# Mutating an antibody Fv against a Rhodanobacter TonB-dependent receptor

The antibody covered a surface of strands, loops and a short helical stretch on a TonB-dependent receptor from Rhodanobacter, possibly one domain of it. All structures and binding effects described here came from prediction, not laboratory measurement.

Target: MGNVSGKTGNGFTYEGDYQPPSAGRVHWTATFRHNGDYAGMRHGCVHNLPGASATDLDDAIKVDIESTWTDAH

Starting Fv: VH: QVQLVQSGAEVKKPGSSVKVSCKASGDNFILLDSSWVRQAPGQGLEWMGGIDLRDGETNYAPKFQDTVTITADKSTNTVYMEMRSLRSEDTAVYYCASRILDPETGKQKEPWGQGTLVTVSS VL: QSALTQPASVSGSPGQSITISCTGTSSDVERYAFISWYQQHPGKAPKLMIFDVSERPSGVSNRFSGSKSGNTASLTISGLQVEDEADYYCSSLDRSDFRWVFGGGTKLTVL

This is the structural model for those sequences.
């Protein structure tokens, strides 16, 4: 299980985790905060992953998490 | 504030299908995802499945995988649940519930629809 | 049978505090994500009272609080009022298959 954290383009911070890849899919959960205040929670799945290093996987998951909150705004 | 309004009650014969709608309306909201939850008379809540509005990806409880289809129309903020091959035990109130983002507070909310009674009988 | 176990009923008197439990059937404490609680009065839709263990939506009384220890989550209602008499459900995202599940429900009686 991997862990990621970061900041969305519209100013929310997040903490996420993801399951080991299975059948080319990776499931994740994440929580979002703004200025320390709890804002919300999401889960999702990244599809069609290449044979990726751990660093490449972290980056793909972060992009997906960030898009779910940025695109929602 | 956001309201979810569902289509009206339905009476169906066994073996038929039903399609229930759920329209989200209100000021300045973003619809993140929606779920369908049913409740048979005198019974508890049962999650049927959901849809992510970003990419249209659906997920279903195993019990409903073969008989339920959830769809959405982003242009009208409307989500649909179609159940096929109805049986009498499918008599229940069907609720939609949506997670939305409130742009004024930056916080997530979860309105529920009023419920739709579907009665399946000969 | 539900993956989340709740007592069938609990009771309390006005002004008291009560706690409703929700226990995952798996011992894996990481399995059940985003534990939430719903209140349902007869003939009405459920209302979200607590999400992600302890977060309270706007408009929900601070008499309602949530917590978790191990694979058991708890909803606590303080200053119990007659209108709190309702059915209460917990829910979770099951990380084993990324599907939502509800507990069986608890009927709260205010005596």
């Amino acid at each position: 299980m991997g862990n990621v954290s970061g900041k969305t383009g519209n100013g929310f911070t997040y903490e996420g985790d993801y399951q080991p890849p299975s059948a080319g899919r990776v499931h994740w959960t994440a929580t979002f905060r703004h200025n320390g205040d709890y804002a919300g929670m999401r889960h999702g799945c990244v599809h069609n992953l290449p044979g990726a290093s751990a660093t490449d996987l972290d980056d793909a998951i972060k992009v997906d998490i960030e898009s779910t909150w940025t695109d929602a705004h | 504030q956001v309201q979810l309004v569902q289509s009206g009650a339905e009476v169906k014969k066994p073996g038929s299908s039903v399609k229930v709608s759920c329209k989200a309306s209100g000021d300045n909201f973003i619809l993140l995802d929606s779920s369908w939850v049913r409740q048979a008379p005198g019974q508890g809540l049962e999650w049927m499945g959901g849809i992510d509005l970003r990419d249209g990806e659906t997920n279903y409880a195993p019990k409903f995988q073969d008989t339920v289809t959830i769809t959405a129309d982003k242009s009208t903020n409307t989500v649909y649940m179609e159940m096929r091959s109805l049986r009498s035990e499918d008599t229940a109130v069907y609720y939609c519930a949506s997670r939305i983002l409130d742009p004024e507070t930056g916080k997530q909310k979860e309105p529920w629809g009023q419920g739709t009674l579907v009665t399946v009988s000969s | 049978q539900s993956a989340l176990t709740q007592p069938a009923s609990v009771s309390g008197s006005p002004g008291q505090s009560i706690t409703i439990s929700c226990t995952g059937t798996s011992s894996d404490v990481e399995r059940y994500a985003f534990i939430s609680w719903y209140q349902q009065h007869p003939g009405k839709a459920p209302k979200l009272m607590i999400f992600d263990v302890s977060e309270r939506p706007s408009g929900v009384s601070n008499r309602f609080s949530g917590s978790k220890s191990g694979n058991t989550a708890s909803l606590t209602i303080s200053g119990l009022q007659v209108e709190d008499e309702a059915d209460y459900y917990c829910s979770s995202l099951d990380r084993s298959d990324f599907r939502w599940v509800f507990g069986g429900g608890t009927k709260l009686t205010v005596l």

Numbering runs sequentially along each chain. Antibody residues are labelled heavy-chain or light-chain, and their contact partners belong to the target. Each variant was compared with the current lead, initially the starting Fv.

## 1. Heavy-chain L101H and Q108I

The model suggested that L101H with Q108I left affinity far lower, with no reliable pose. In CDR-H3, leucine had packed against target W69, A72 and H73, while glutamine had hydrogen-bonded to the A39 and M41 backbone. Isoleucine lacks a polar side chain, but neither mutation was isolated.

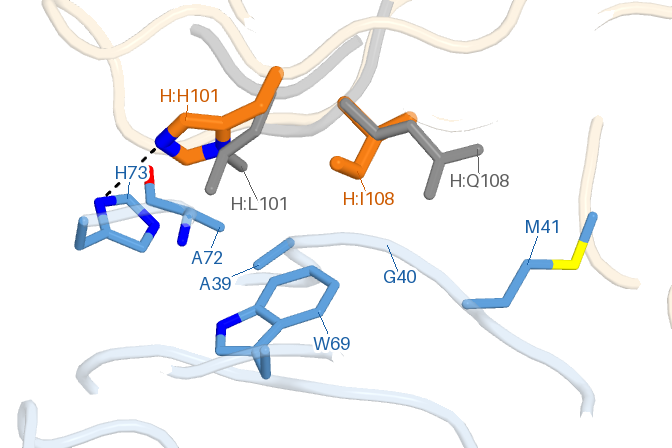
Heavy-chain Q108I and L101H near A39, M41, W69 and H73, with old side chains gray, new ones orange and target residues blue. In every panel, a dashed line is a polar contact in that particular model; the description keeps to bonds found in a majority of the models.

## 2. Light-chain F34I

The F34I variant was predicted to bind far worse and could not be placed confidently. This CDR-L1 phenylalanine had rested against target T29, M41 and R42. Isoleucine is also hydrophobic, so the ring's size and shape probably mattered.

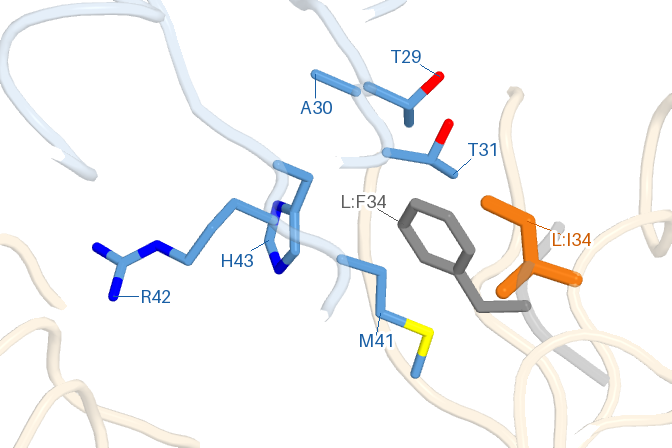
Light-chain F34I, overlaid on the earlier pose, near target T29, M41 and R42.

## 3. Heavy-chain R54K

R54K was likely about neutral for predicted binding, and the lead stood. In CDR-H2, lysine kept arginine's salt bridge to target D64, hydrogen bond to S67 and packing on T68, losing the bond to the D64 backbone. Either positive side chain apparently served.

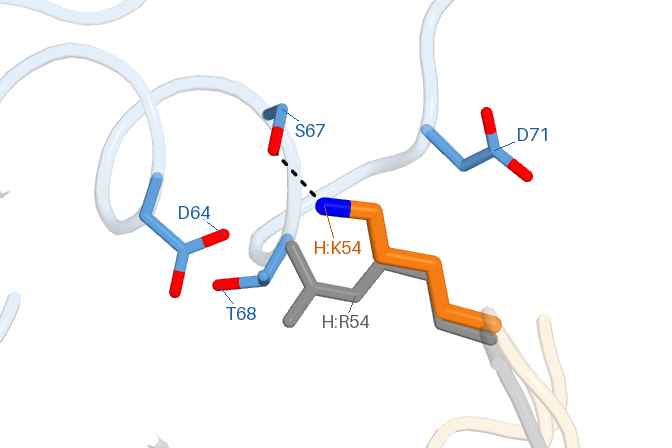
Heavy-chain R54K near target D64, S67 and T68.

## 4. Heavy-chain E57V and light-chain L93D

The prediction classed E57V with L93D as strongly affinity-lowering, and the pose was uncertain. The glutamate had hydrogen-bonded to target H47, which valine's side chain cannot do. The leucine had packed against H43, where aspartate might be costly to bury. Either could have been responsible.

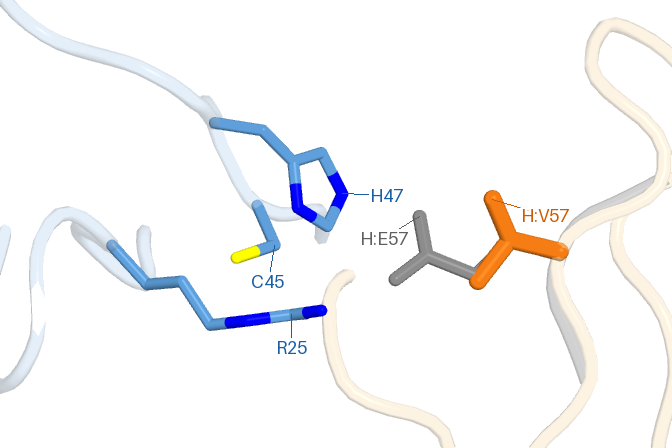
Heavy-chain E57V, overlaid on the earlier pose, near target R25, C45 and H47.

## 5. Light-chain R95M and F98L

Together, R95M and F98L strengthened predicted binding. In CDR-L3, methionine gave up arginine's salt bridge to target D17 and hydrogen bond to T29, but packed along Q19, H27, W28 and T29 and made a backbone hydrogen bond with H27. Leucine traded phenylalanine's Q19 contact for H43 and G44, keeping H27. Flexible nonpolar side chains seemed to suit these strands, and both were carried into the new lead.

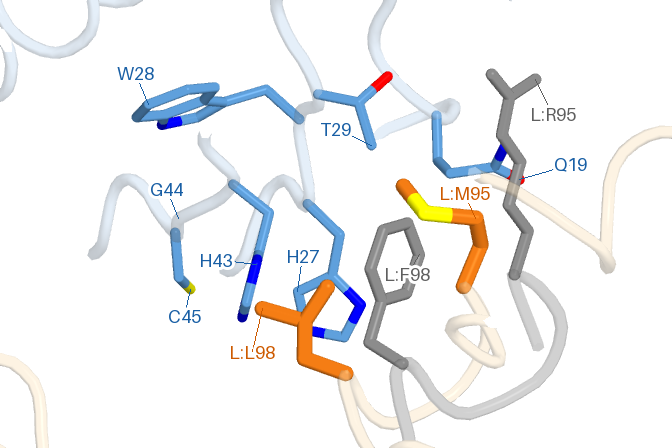
Light-chain R95M and F98L near target Q19, H27, W28, T29 and H43.

## 6. Light-chain E30Y and F34T

The model suggested that E30Y with F34T left affinity far lower, without a dependable pose. The glutamate had touched target M1 and made a backbone hydrogen bond with Q19. Small, polar threonine probably could not replace the ring against M41 and R42, though tyrosine may also have contributed.

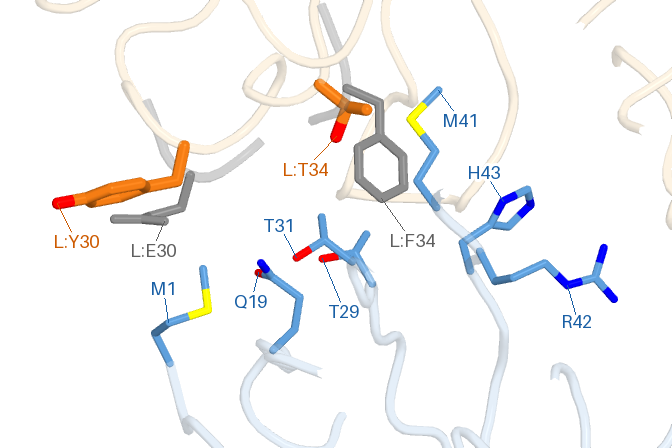
Light-chain F34T and E30Y, overlaid on the earlier pose, near target M1, Q19, M41 and R42.

## 7. Heavy-chain L32A and light-chain F34D

The variant with L32A and F34D was predicted to bind far worse. Alanine scarcely reached target R42, where leucine had packed, and aspartate retained only M41 of the ring's partners. Both reduced packing around R42, which the added negative charge apparently did not repay.

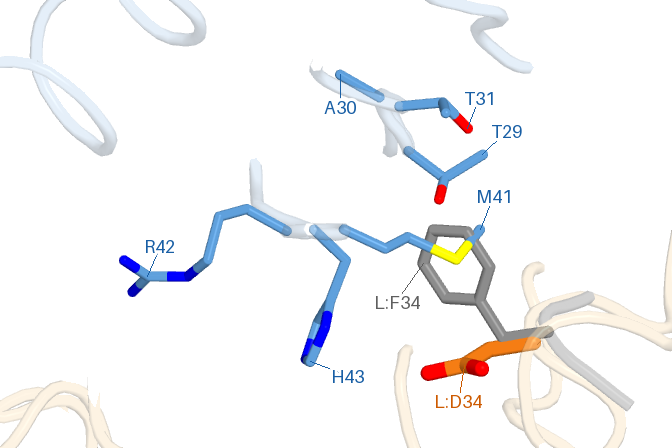
Light-chain F34D near target T29, M41 and R42.

## 8. Light-chain D52I

D52I was likely detrimental to predicted binding. In CDR-L2, isoleucine packed against target T31, Y38 and M41 but lost aspartate's hydrogen bond to Y38. Heavy-chain salt bridges to R42 and D64 also vanished, although light-chain E55 gained one with R33. The extra packing seemed a poor exchange.

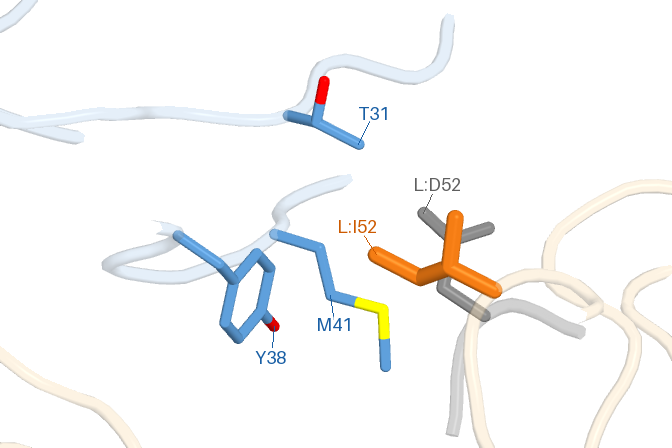
Light-chain D52I near target T31, Y38 and M41.

## 9. Heavy-chain L101F

L101F was computed to be affinity-enhancing and joined the lead. Leucine had touched target W69 and H73, whereas phenylalanine touched only H73. A ring may suit this aromatic neighbourhood, but the contacts did not explain the gain.

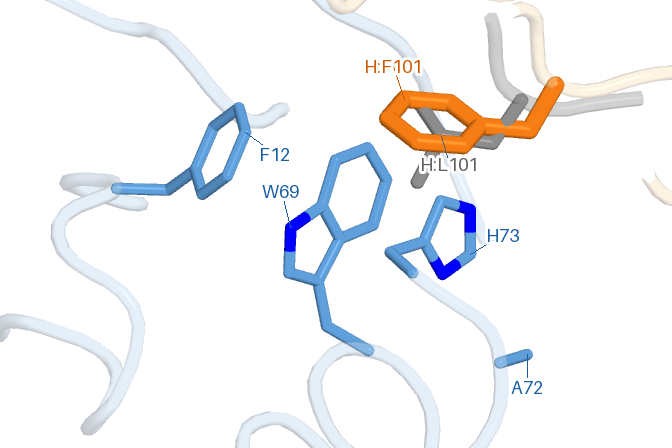
Heavy-chain L101F near target F12, W69 and H73.

## 10. Heavy-chain Q108Y and light-chain F34Y

Q108Y with F34Y greatly weakened predicted binding. The heavy-chain tyrosine packed along target Y38, A39 and G40 but lost glutamine's hydrogen bonds to A39, M41 and H73. The light-chain tyrosine still touched T29 and M41 and bonded to the A30 and R42 backbone. Those new bonds did not rescue the pair.

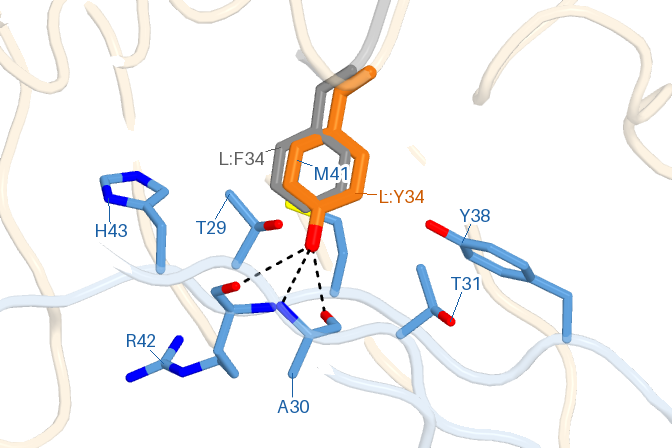
Light-chain F34Y near target T29, A30, M41 and R42.

## 11. Heavy-chain R99K and F101H

The model suggested that R99K with F101H left affinity roughly where it was, so neither was kept. Lysine lost arginine's hydrogen bond to the target M41 backbone, while histidine touched W69 and A72 instead of H73. Histidine's tolerance here cast suspicion on Q108I in variant 1, although the backgrounds differed.

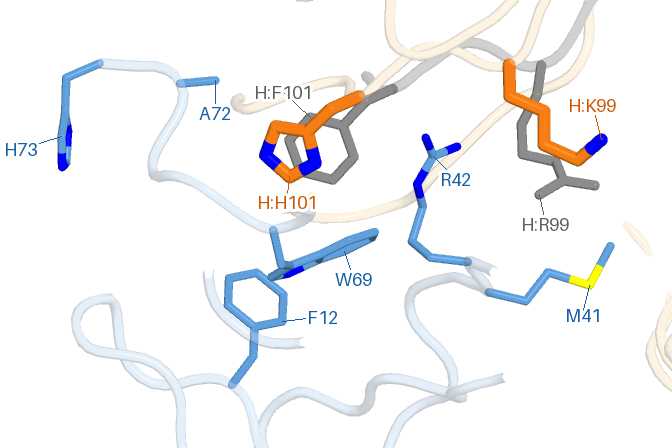
Heavy-chain F101H and R99K near target M41, R42, W69 and A72.

## 12. Light-chain L93E and L98N

The variant with L93E and L98N was predicted to bind far worse, and its placement was unresolved. Both leucines had packed against target H43, with light-chain L98 also touching H27. As in variant 4, polar replacements may have spoiled a patch that favored nonpolar cover.

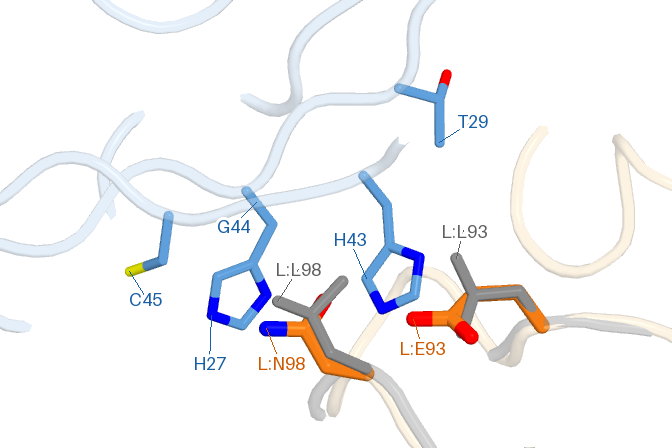
Light-chain L98N and L93E, overlaid on the earlier pose, near target H27 and H43.

## 13. Light-chain F34Y and L98G

F34Y with L98G was likely detrimental to predicted binding. This time tyrosine hydrogen-bonded to target Y38 and kept M41, but lost T29 and R42. Glycine, lacking a side chain, largely abandoned H27 and H43. Either loss of packing could have mattered.

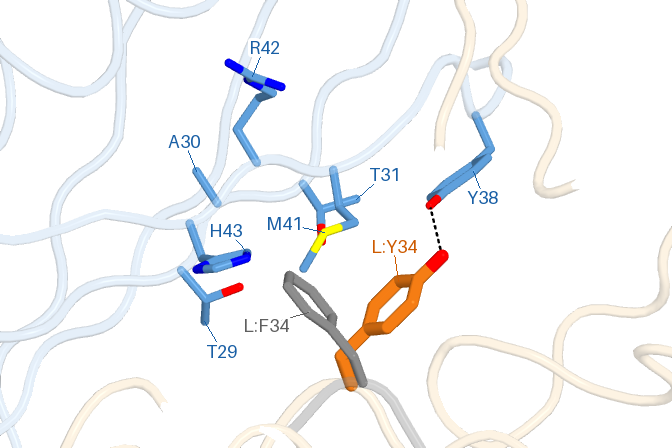
Light-chain F34Y near target T29, Y38, M41 and R42.

## 14. Heavy-chain I30W and G106L

The prediction classed I30W with G106L as affinity-enhancing. In CDR-H1, isoleucine had only grazed target A72, whereas tryptophan lay against W69, T70 and D71. In CDR-H3, leucine reached F12 and H34, where glycine had made little contact. Both apparently filled unused space and entered the lead together, although heavy-chain R99 lost its bond to M41.

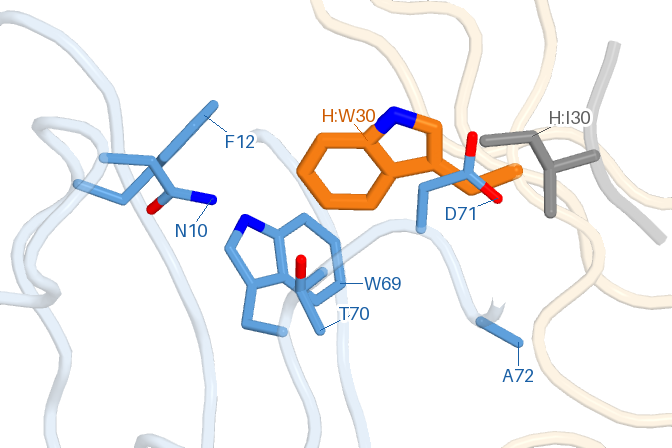
Heavy-chain I30W near target W69, T70, D71 and A72.

## 15. Light-chain S96T

S96T left predicted binding essentially as it was and was not retained. Serine and threonine both only brushed target H27, so the added methyl group probably had little to act on.

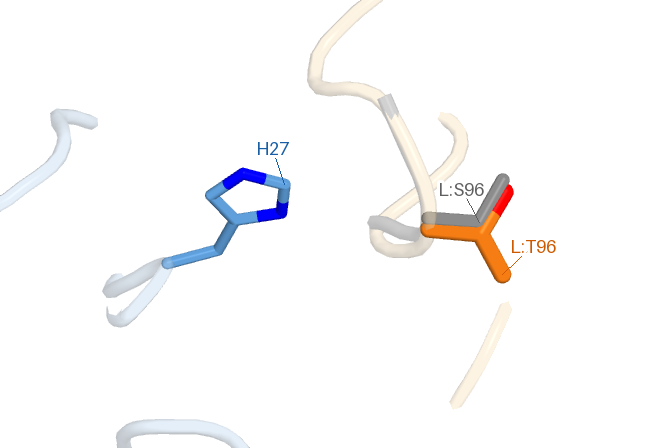
Light-chain S96T near target H27.

## 16. Light-chain F51E and D97E

The model suggested that F51E with D97E left affinity lower. The framework phenylalanine had packed against target Y38 and M41, but glutamate kept only Y38. The aspartate had been marginal near H27, and its replacement made no lasting contact. Losing the ring was the more plausible cause, though it was not isolated.

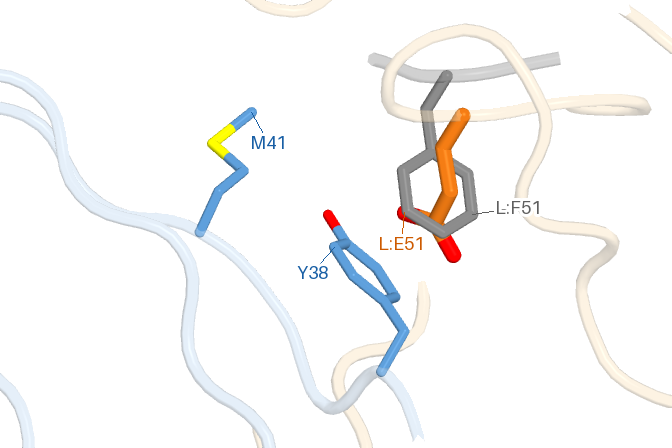
Light-chain F51E near target Y38 and M41.

## 17. Heavy-chain D33P

The D33P variant was predicted to bind worse. In CDR-H1, proline replaced a salt bridge to target R42 with simple packing, and neighbouring heavy-chain L32 lost its backbone hydrogen bond to R42. Lost charge and a constrained backbone may both have contributed.

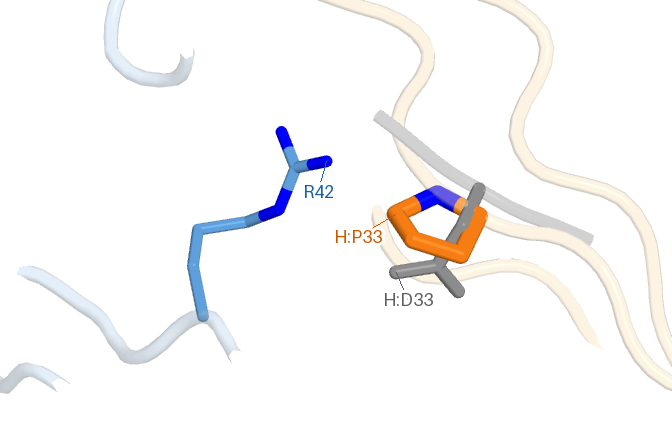
Heavy-chain D33P near target R42.

## What the predictions favored

The best design, variant 14, combined heavy-chain I30W, L101F and G106L with light-chain R95M and F98L. It was predicted to bind far better than the starting Fv, with a confidently modelled interface.

Final Fv: VH: QVQLVQSGAEVKKPGSSVKVSCKASGDNFWLLDSSWVRQAPGQGLEWMGGIDLRDGETNYAPKFQDTVTITADKSTNTVYMEMRSLRSEDTAVYYCASRIFDPETLKQKEPWGQGTLVTVSS VL: QSALTQPASVSGSPGQSITISCTGTSSDVERYAFISWYQQHPGKAPKLMIFDVSERPSGVSNRFSGSKSGNTASLTISGLQVEDEADYYCSSLDMSDLRWVFGGGTKLTVL

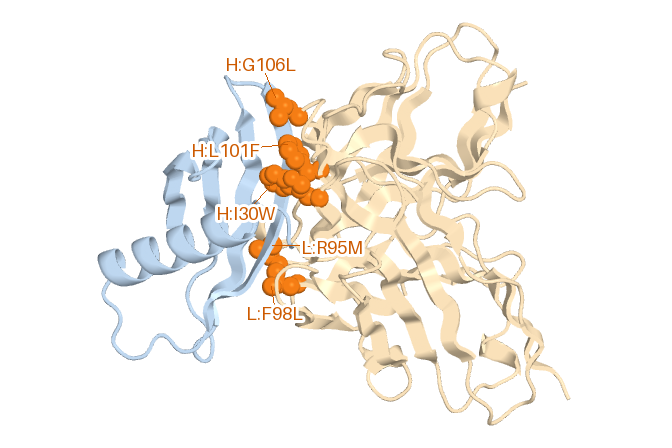
The final complex, with the target pale blue, the antibody pale orange and mutated side chains as orange spheres.

Around target M41 and R42, the predictions favored phenylalanine at light-chain 34 and 51 and leucine at heavy-chain 32, with heavy-chain D33 and D52 balancing the arginine's charge. Polar anchors were best retained: light-chain D52 at Y38, heavy-chain Q108 along the A39 to M41 backbone, and arginine or lysine at heavy-chain 54 facing D64.

On either side, the models preferred nonpolar packing. Light-chain L93, M95 and L98 covered the strands around target H27 and H43, while heavy-chain W30, F101 and L106 covered the region around W69 and F12. Several of these preferences rested only on paired mutations.

The predictions argued against replacing light-chain F34, making the CDR-L3 leucines polar, or trading the polar anchors at target Y38 and R42 for packing alone.